User: Which surface does this nanobody cover on its target, a DUF1476 domain-containing protein from Alsobacter?

Target: MSINAAQSDITRQRDAVLKEGMRSMWTHALGRTVLDLARVGELDAKHLLAELERRLSDAKHEPAQALRMEAFDEALSRLREALAEAA

Starting nanobody: QVQLQESGGGLVQAGGSLRLSCAASGSISSFNYMGWYRQAPGKQRELVAHSFNGGNTLYADSVKGRFTISRDNAKNTVYLQMNSLKPEDTAVYYCNAIRFTYDGYYYDYWGQGTQVTVSS

A model of the two together, with the target as the first chain:
């Protein structure tokens, strides 16, 4: 039991703390993805966006690891914002 | 492989005290989240107390002022001091721990539980 969406107030507060904690790990999710792509010679903005989207999707479909979606969602949001600023 | 082991449960009279311990084994040196849950017969498991990154403590209203969570990070151990025990505190108490990893995963561990029985 990783995250419980139960209706009780204390469970809701626990879930919020865990989600915020995992969201703050977005830099690690981004950095790991960058390194993984660099190791196979495929690091660029297009591949990074696509790979972050793939990892977010994987997290959404892995109930035991669903909390990970918070980190990848935040990483993707930050990357998209940065790329839009450079355009 | 991480295993959580609870200890300190037992039979106690109402008004008494118990201290539960939850020790982690294996290769893990720290956890981001440590919590205590309990489950009475015929009821859903409920969160009793938790600590996040050693500072963000939370207690169920039914135990506030009576129970205290604490941890010893060097020993990877969390404690639950239970004072002024009531028959309503009778349950199996479970330790839960979550470790966030830098590869983007997290791992959720549970102990096997320890029985606390409070007689009137």
């Amino acid at each position: 039991m990783s995250i419980n969406a139960a209706q009780s107030d204390i469970t809701r507060q626990r879930d919020a703390v865990l989600k915020e904690g995992m969201r703050s790990m977005w830099t690690h999710a981004l950095g790991r993805t960058v390194l993984d792509l660099a190791r196979v010679g495929e690091l660029d903005a297009k591949h990074l966006l696509a790979e972050l989207e793939r990892r977010l999707s994987d997290a959404k479909h892995e109930p035991a690891q669903a909390l990970r979606m918070e980190a990848f969602d935040e990483a993707l949001s930050r990357l998209r914002e940065a790329l839009a600023e450079a355009a | 492989q991480v295993q959580l082991q609870e200890s300190g449960g037992g039979l106690v009279q109402a008004g008494g005290s118990l201290r539960l311990s939850c020790a982690a084994s294996g290769s893990i040196s720290s956890f981001n989240y440590m919590g205590w849950y309990r489950q009475a017969p015929g009821k859903q498991r409920e969160l009793v107390a938790h600590s996040f990154n050693g500072g963000n403590t939370l207690y169920a209203d039914s135990v506030k002022g009576r129970f205290t969570i604490s941890r010893d990070n060097a020993k990877n151990t969390v404690y639950l001091q239970m004072n002024s025990l009531k028959p309503e505190d009778t349950a199996v108490y479970y330790c839960n721990a979550i470790r966030f990893t830098y590869d983007g995963y997290y791992y959720d561990y549970w102990g096997q539980g320890t029985q606390v029985t409070v007689s009137s």

Expert: It covers a helical face of the target from I10 to H28, plus a patch around Q65 to R68. Numbering is sequential along each chain, without an antibody scheme. All structures and effects described here are computed predictions, plausible but untested by experiment.

User: Take the best design so far as the reference. What does H50R do in CDR2, where the histidine rests against target R14?

Expert: It is predicted to destabilize the complex severely. No reliable pose emerges, possibly because the new arginine repels target R14.

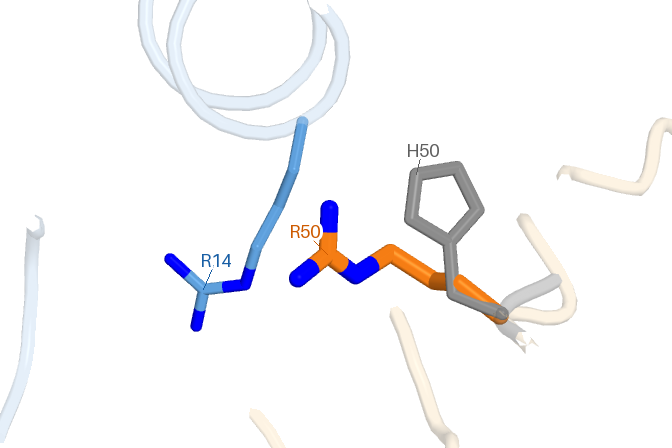
H50R overlaid on the earlier pose beside target R14, with the old side chain gray, the new one orange and target residues blue. Dashes in these pictures mark polar contacts in a single prediction; a bond that most other predictions lack is treated as absent in the text.

User: What about D108Q, at a CDR3 position with no lasting target contact?

Expert: This mutation is predicted to be harmless but no help, so the reference stays. The glutamine also finds no steady partner.

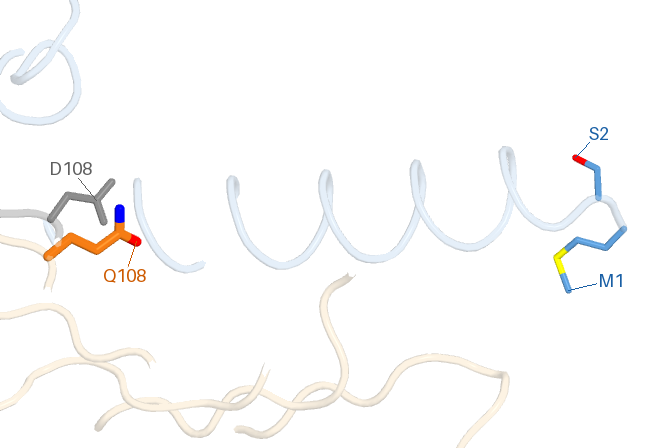
D108Q with target M1 and S2.

User: Binder G104 hydrogen-bonds to target R68 through its backbone. How does G104M fare?

Expert: The mutant is predicted to bind much more tightly and becomes the reference. Methionine keeps that bond and nestles among target M22, M25, H28, A29, A71 and F72, probably filling a largely hydrophobic pocket that glycine leaves empty.

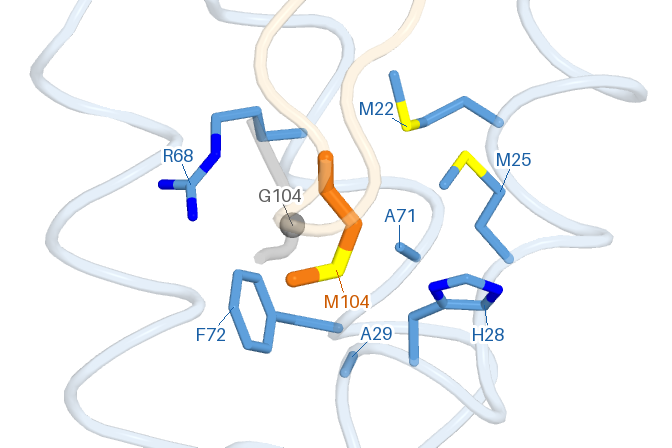
G104M with target M22, M25, H28, A29, R68, A71 and F72.

User: And T101P, where the threonine only grazes target M25?

Expert: It is predicted to be harmful. Proline grazes the same residue, but binder M104 loses target M22 and A71. The rigid ring may bend CDR3 away from its best fit.

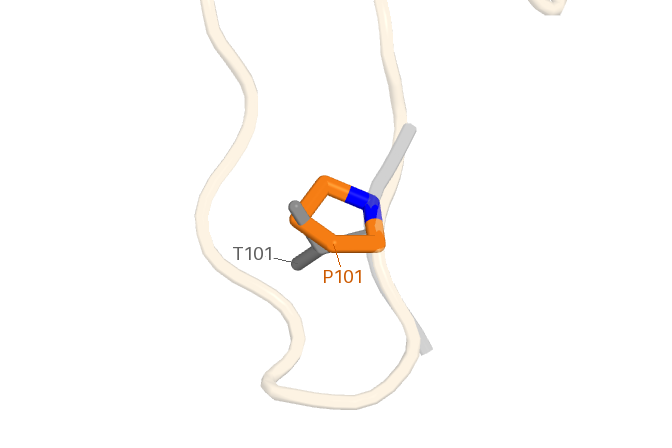
T101P, with no target residue near enough to show.

User: What if M104Y replaces the methionine in that pocket?

Expert: Binding is predicted to be far weaker. Tyrosine hydrogen-bonds to target H28 and the A29 backbone but gives up M22 and A71. Its stiff, polar-tipped ring probably fits less well than a flexible chain.

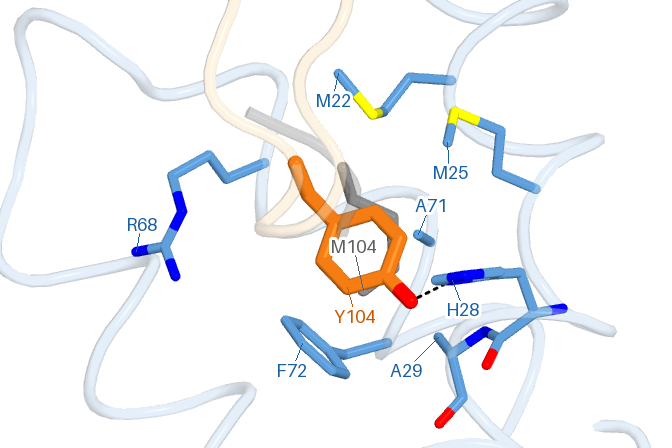
M104Y with target M22, M25, H28, A29, R68, A71 and F72.

User: Binder Y59 just brushes target I10. What happens with Y59R?

Expert: This mutant is predicted to bind worse. Arginine finds no stable contact, and the pose shifts. Binder D108 gains a salt bridge to target R14, but apparently this cannot make up for the contacts that binder Y37 and L47 lose.

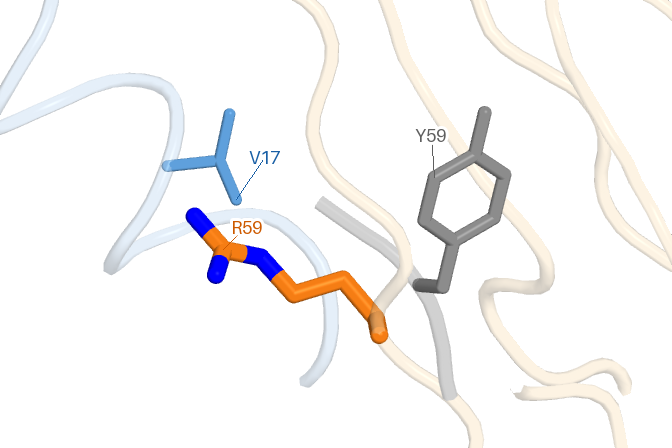
Y59R with target V17, the old binder overlaid on the new pose.

User: Binder Y106 lies against target M22, Q65 and L67 and hydrogen-bonds to the nearby backbone. What about Y106R?

Expert: It is predicted to stabilize the complex and is carried forward. Arginine keeps only a backbone bond to target Q65 and sits near the like charge of R14, while binder F100 gains target L67. These contacts do not readily explain the gain.

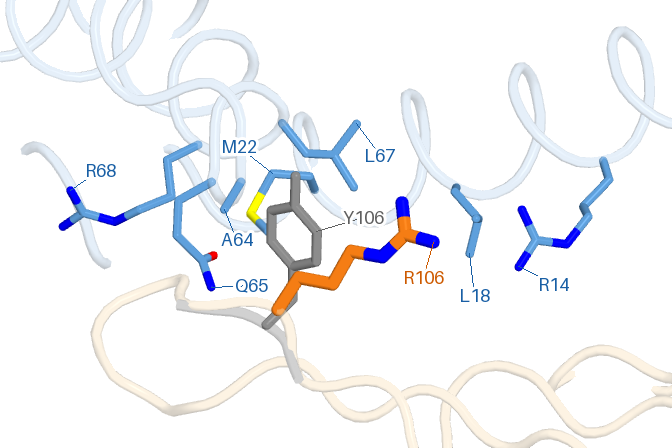
Y106R with target R14, L18, M22, A64, Q65, L67 and R68.

User: How about Y102D? The tyrosine leans on target H28 and bonds to it through its backbone.

Expert: The mutant is predicted to bind more weakly. Aspartate hardly reaches target H28 or R32, and binder D103 loses its salt bridge to R32. The ring may help hold this part of the loop in place.

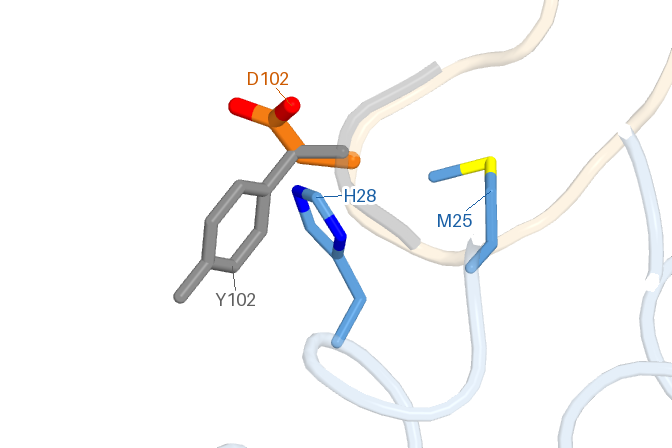
Y102D with target M25 and H28.

User: In CDR2, F52 contacts target R14 and V17. What does F52W do?

Expert: It is predicted to be helpful and joins the reference. Tryptophan touches only target V17, which binder Y33 now also reaches. Snugger packing around that valine is a possible reason.

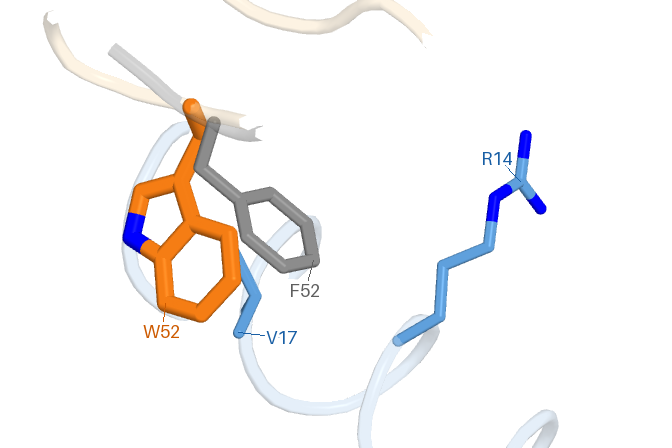
F52W with target R14 and V17.

User: Binder F100 spans target L18, G21, M22, M25 and L67. What about F100L?

Expert: Much weaker binding is predicted. Leucine retains only target G21 and M22, so it seems too small for this hydrophobic patch.

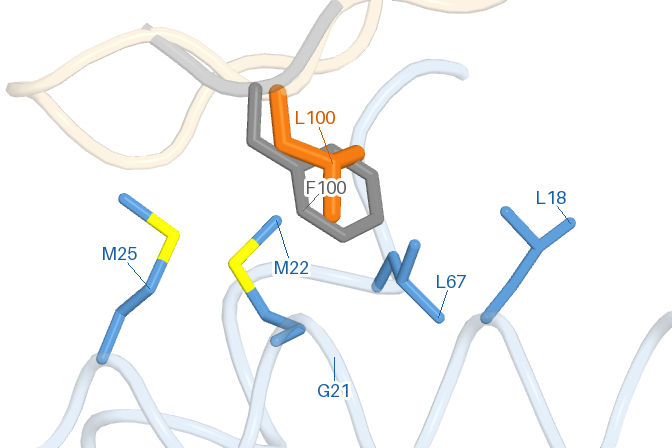
F100L with target L18, G21, M22, M25 and L67.

User: And F100Y, on the same patch?

Expert: It is predicted to be very harmful too. Tyrosine contacts only target M22 and M25. Its hydroxyl may be hard to bury, suggesting that the patch needs both size and nonpolar character.

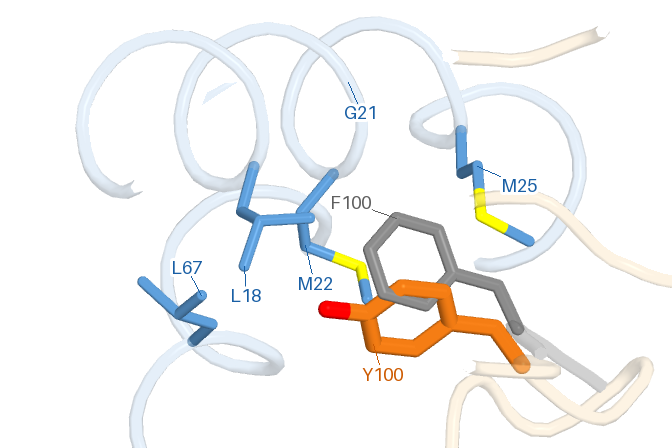
F100Y with target L18, G21, M22, M25 and L67.

User: Binder N96 has no persistent target contact. How does N96D fare?

Expert: The mutation is predicted to destabilize the complex greatly. Aspartate forms a salt bridge with target R14, so contacts alone do not explain this. Stripping water from the charge may cost more than the pairing returns.

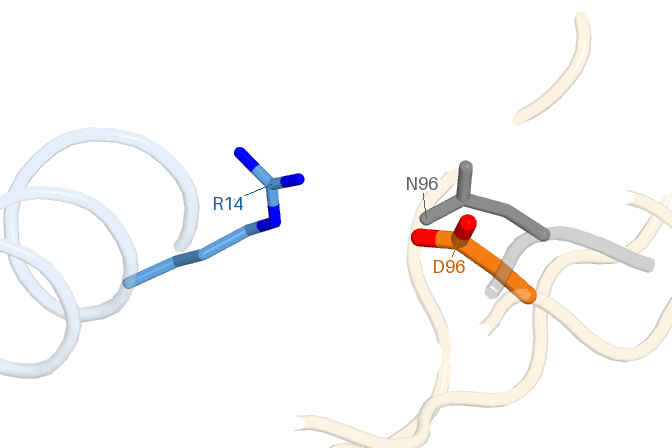
N96D with target R14.

User: What does T101G do to the threonine skimming target M25?

Expert: It is predicted to bind worse. Glycine still skims that residue, but the salt bridge from binder D103 to target R32 disappears. Together with the proline result, this suggests that threonine supports the loop's shape.

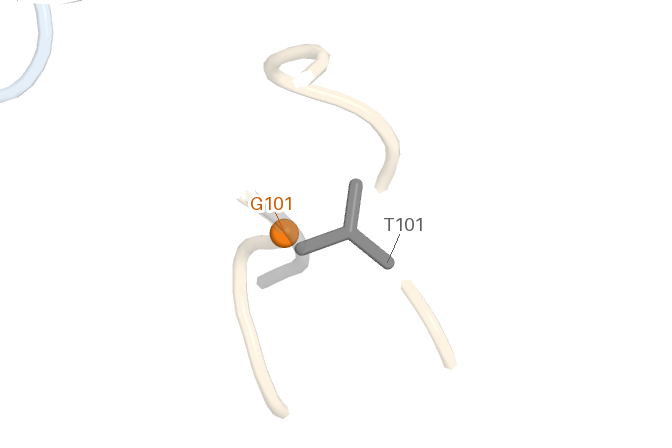
T101G, with no target residue near enough to show.

User: Binder I98 sits against target L18. What about I98E?

Expert: This mutant is predicted to bind far more weakly. Glutamate trades that hydrophobic contact for a salt bridge to target R14, probably a poor exchange beside a nonpolar surface.

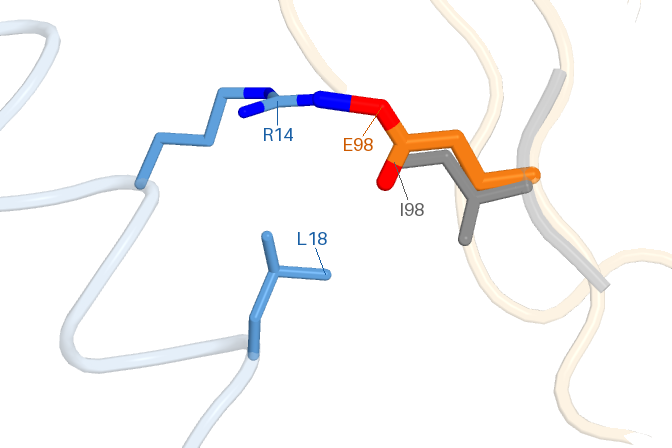
I98E with target R14 and L18.

User: And M104I, in the pocket running from target M22 to F72?

Expert: It is predicted to be strongly harmful. Like tyrosine, isoleucine misses target M22 and A71. Hydrophobicity alone seems insufficient without methionine's long, unbranched reach.

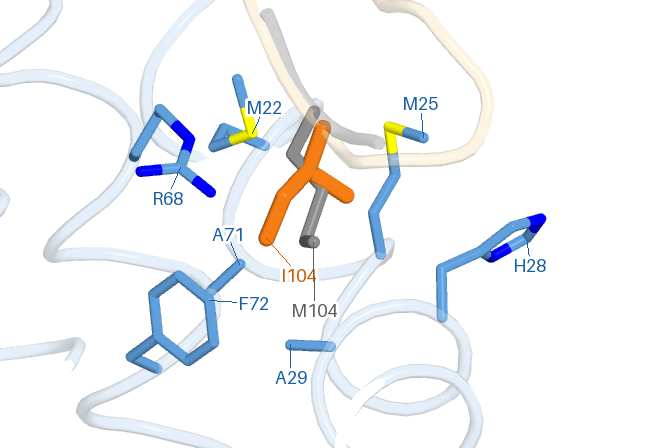
M104I with target M22, M25, H28, A29, R68, A71 and F72.

User: Binder D103 pairs with target R32, and its backbone bonds to R68. What happens with D103S?

Expert: The complex is predicted to be much less stable. Serine keeps the backbone bond but offers target R32 only a hydrogen bond, so the negative charge likely matters here.

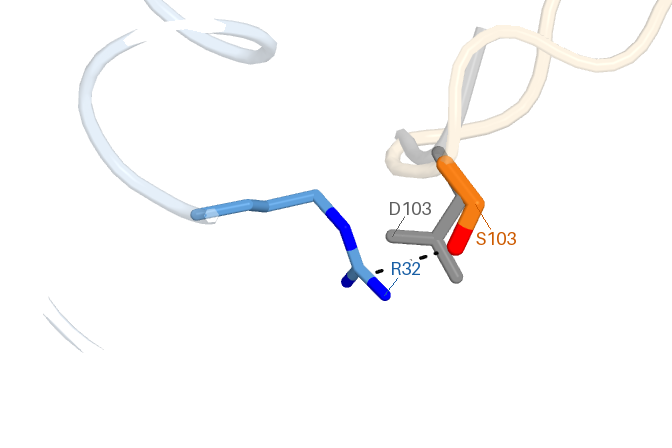
D103S with target R32.

User: Binder Y105 lies along target Q65 and R68. What does Y105D do?

Expert: It is predicted to bind far worse. Aspartate forms a salt bridge to target R68, but the pose moves and framework hydrogen bonds to target Q7 and R14 are lost. The ring's packing may help set the binder's orientation.

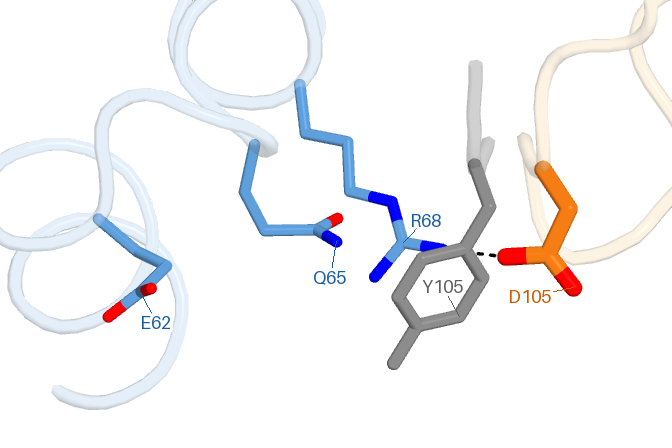
Y105D with target E62, Q65 and R68.

User: What about Y105P, replacing the same ring?

Expert: Proline is predicted to destabilize the complex sharply. No dependable pose is found, perhaps because it both removes the ring and constrains the backbone.

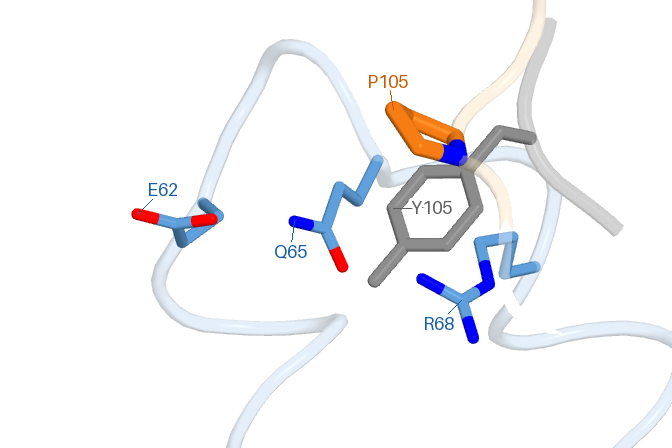
Y105P with target E62, Q65 and R68.

User: And Y105N, again beside target Q65 and R68?

Expert: Here too, binding is predicted to be much weaker. Asparagine hydrogen-bonds to target R68 but loses the packing. All these replacements suggest that the broad aromatic surface is what counts.

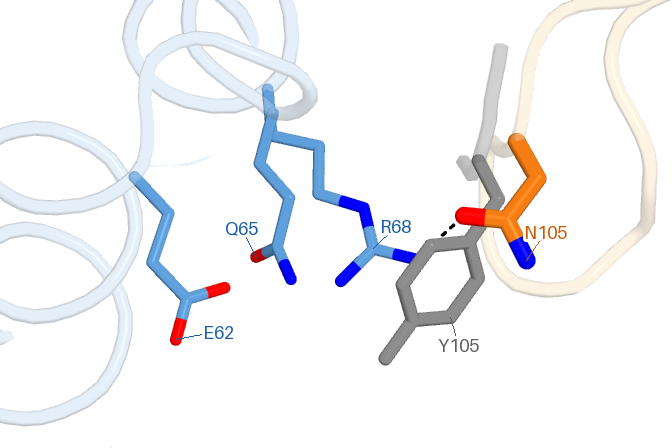
Y105N with target E62, Q65 and R68.

User: Which design is best overall?

Expert: G104M/Y106R/F52W, which is predicted to bind far better than the starting nanobody.

Final sequence: QVQLQESGGGLVQAGGSLRLSCAASGSISSFNYMGWYRQAPGKQRELVAHSWNGGNTLYADSVKGRFTISRDNAKNTVYLQMNSLKPEDTAVYYCNAIRFTYDMYRYDYWGQGTQVTVSS

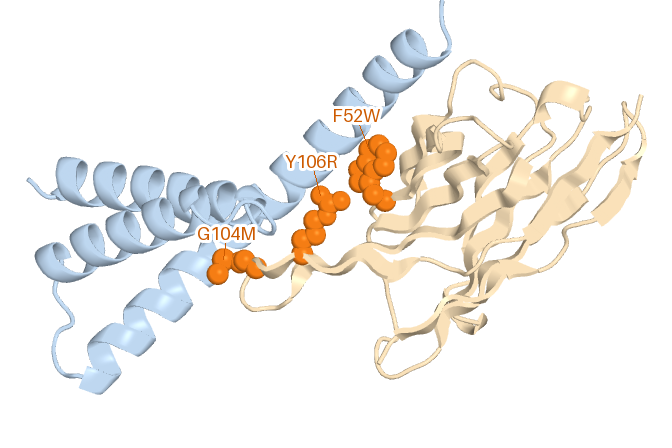
The final complex, with the target pale blue, the binder pale orange and the side chains changed by G104M/Y106R/F52W as orange spheres.

User: What does this target want from a binder?

Expert: The predictions favor a CDR3 that fits the target's hydrophobic helical surface closely. On the binder, that means flexible methionine at 104 in the pocket, phenylalanine at 100 over the adjoining patch and nonpolar isoleucine at 98. Around these, they favor tyrosines at 102 and 105, aspartate at 103 to pair with target R32, and arginine at 106, for unclear reasons. Outside CDR3, tryptophan at 52 suits target V17, while binder Y37, L47 and H50 surround target R14.

The predictions argue against shrinking the CDR3 rings at 100, 102 and 105, adding a hydroxyl at 100, using a branched or aromatic residue at 104, and placing proline or glycine at 101. They also disfavor arginine at 50 or 59 and acids at 96, 98 or 105, even though each of those acids gains a modelled salt bridge.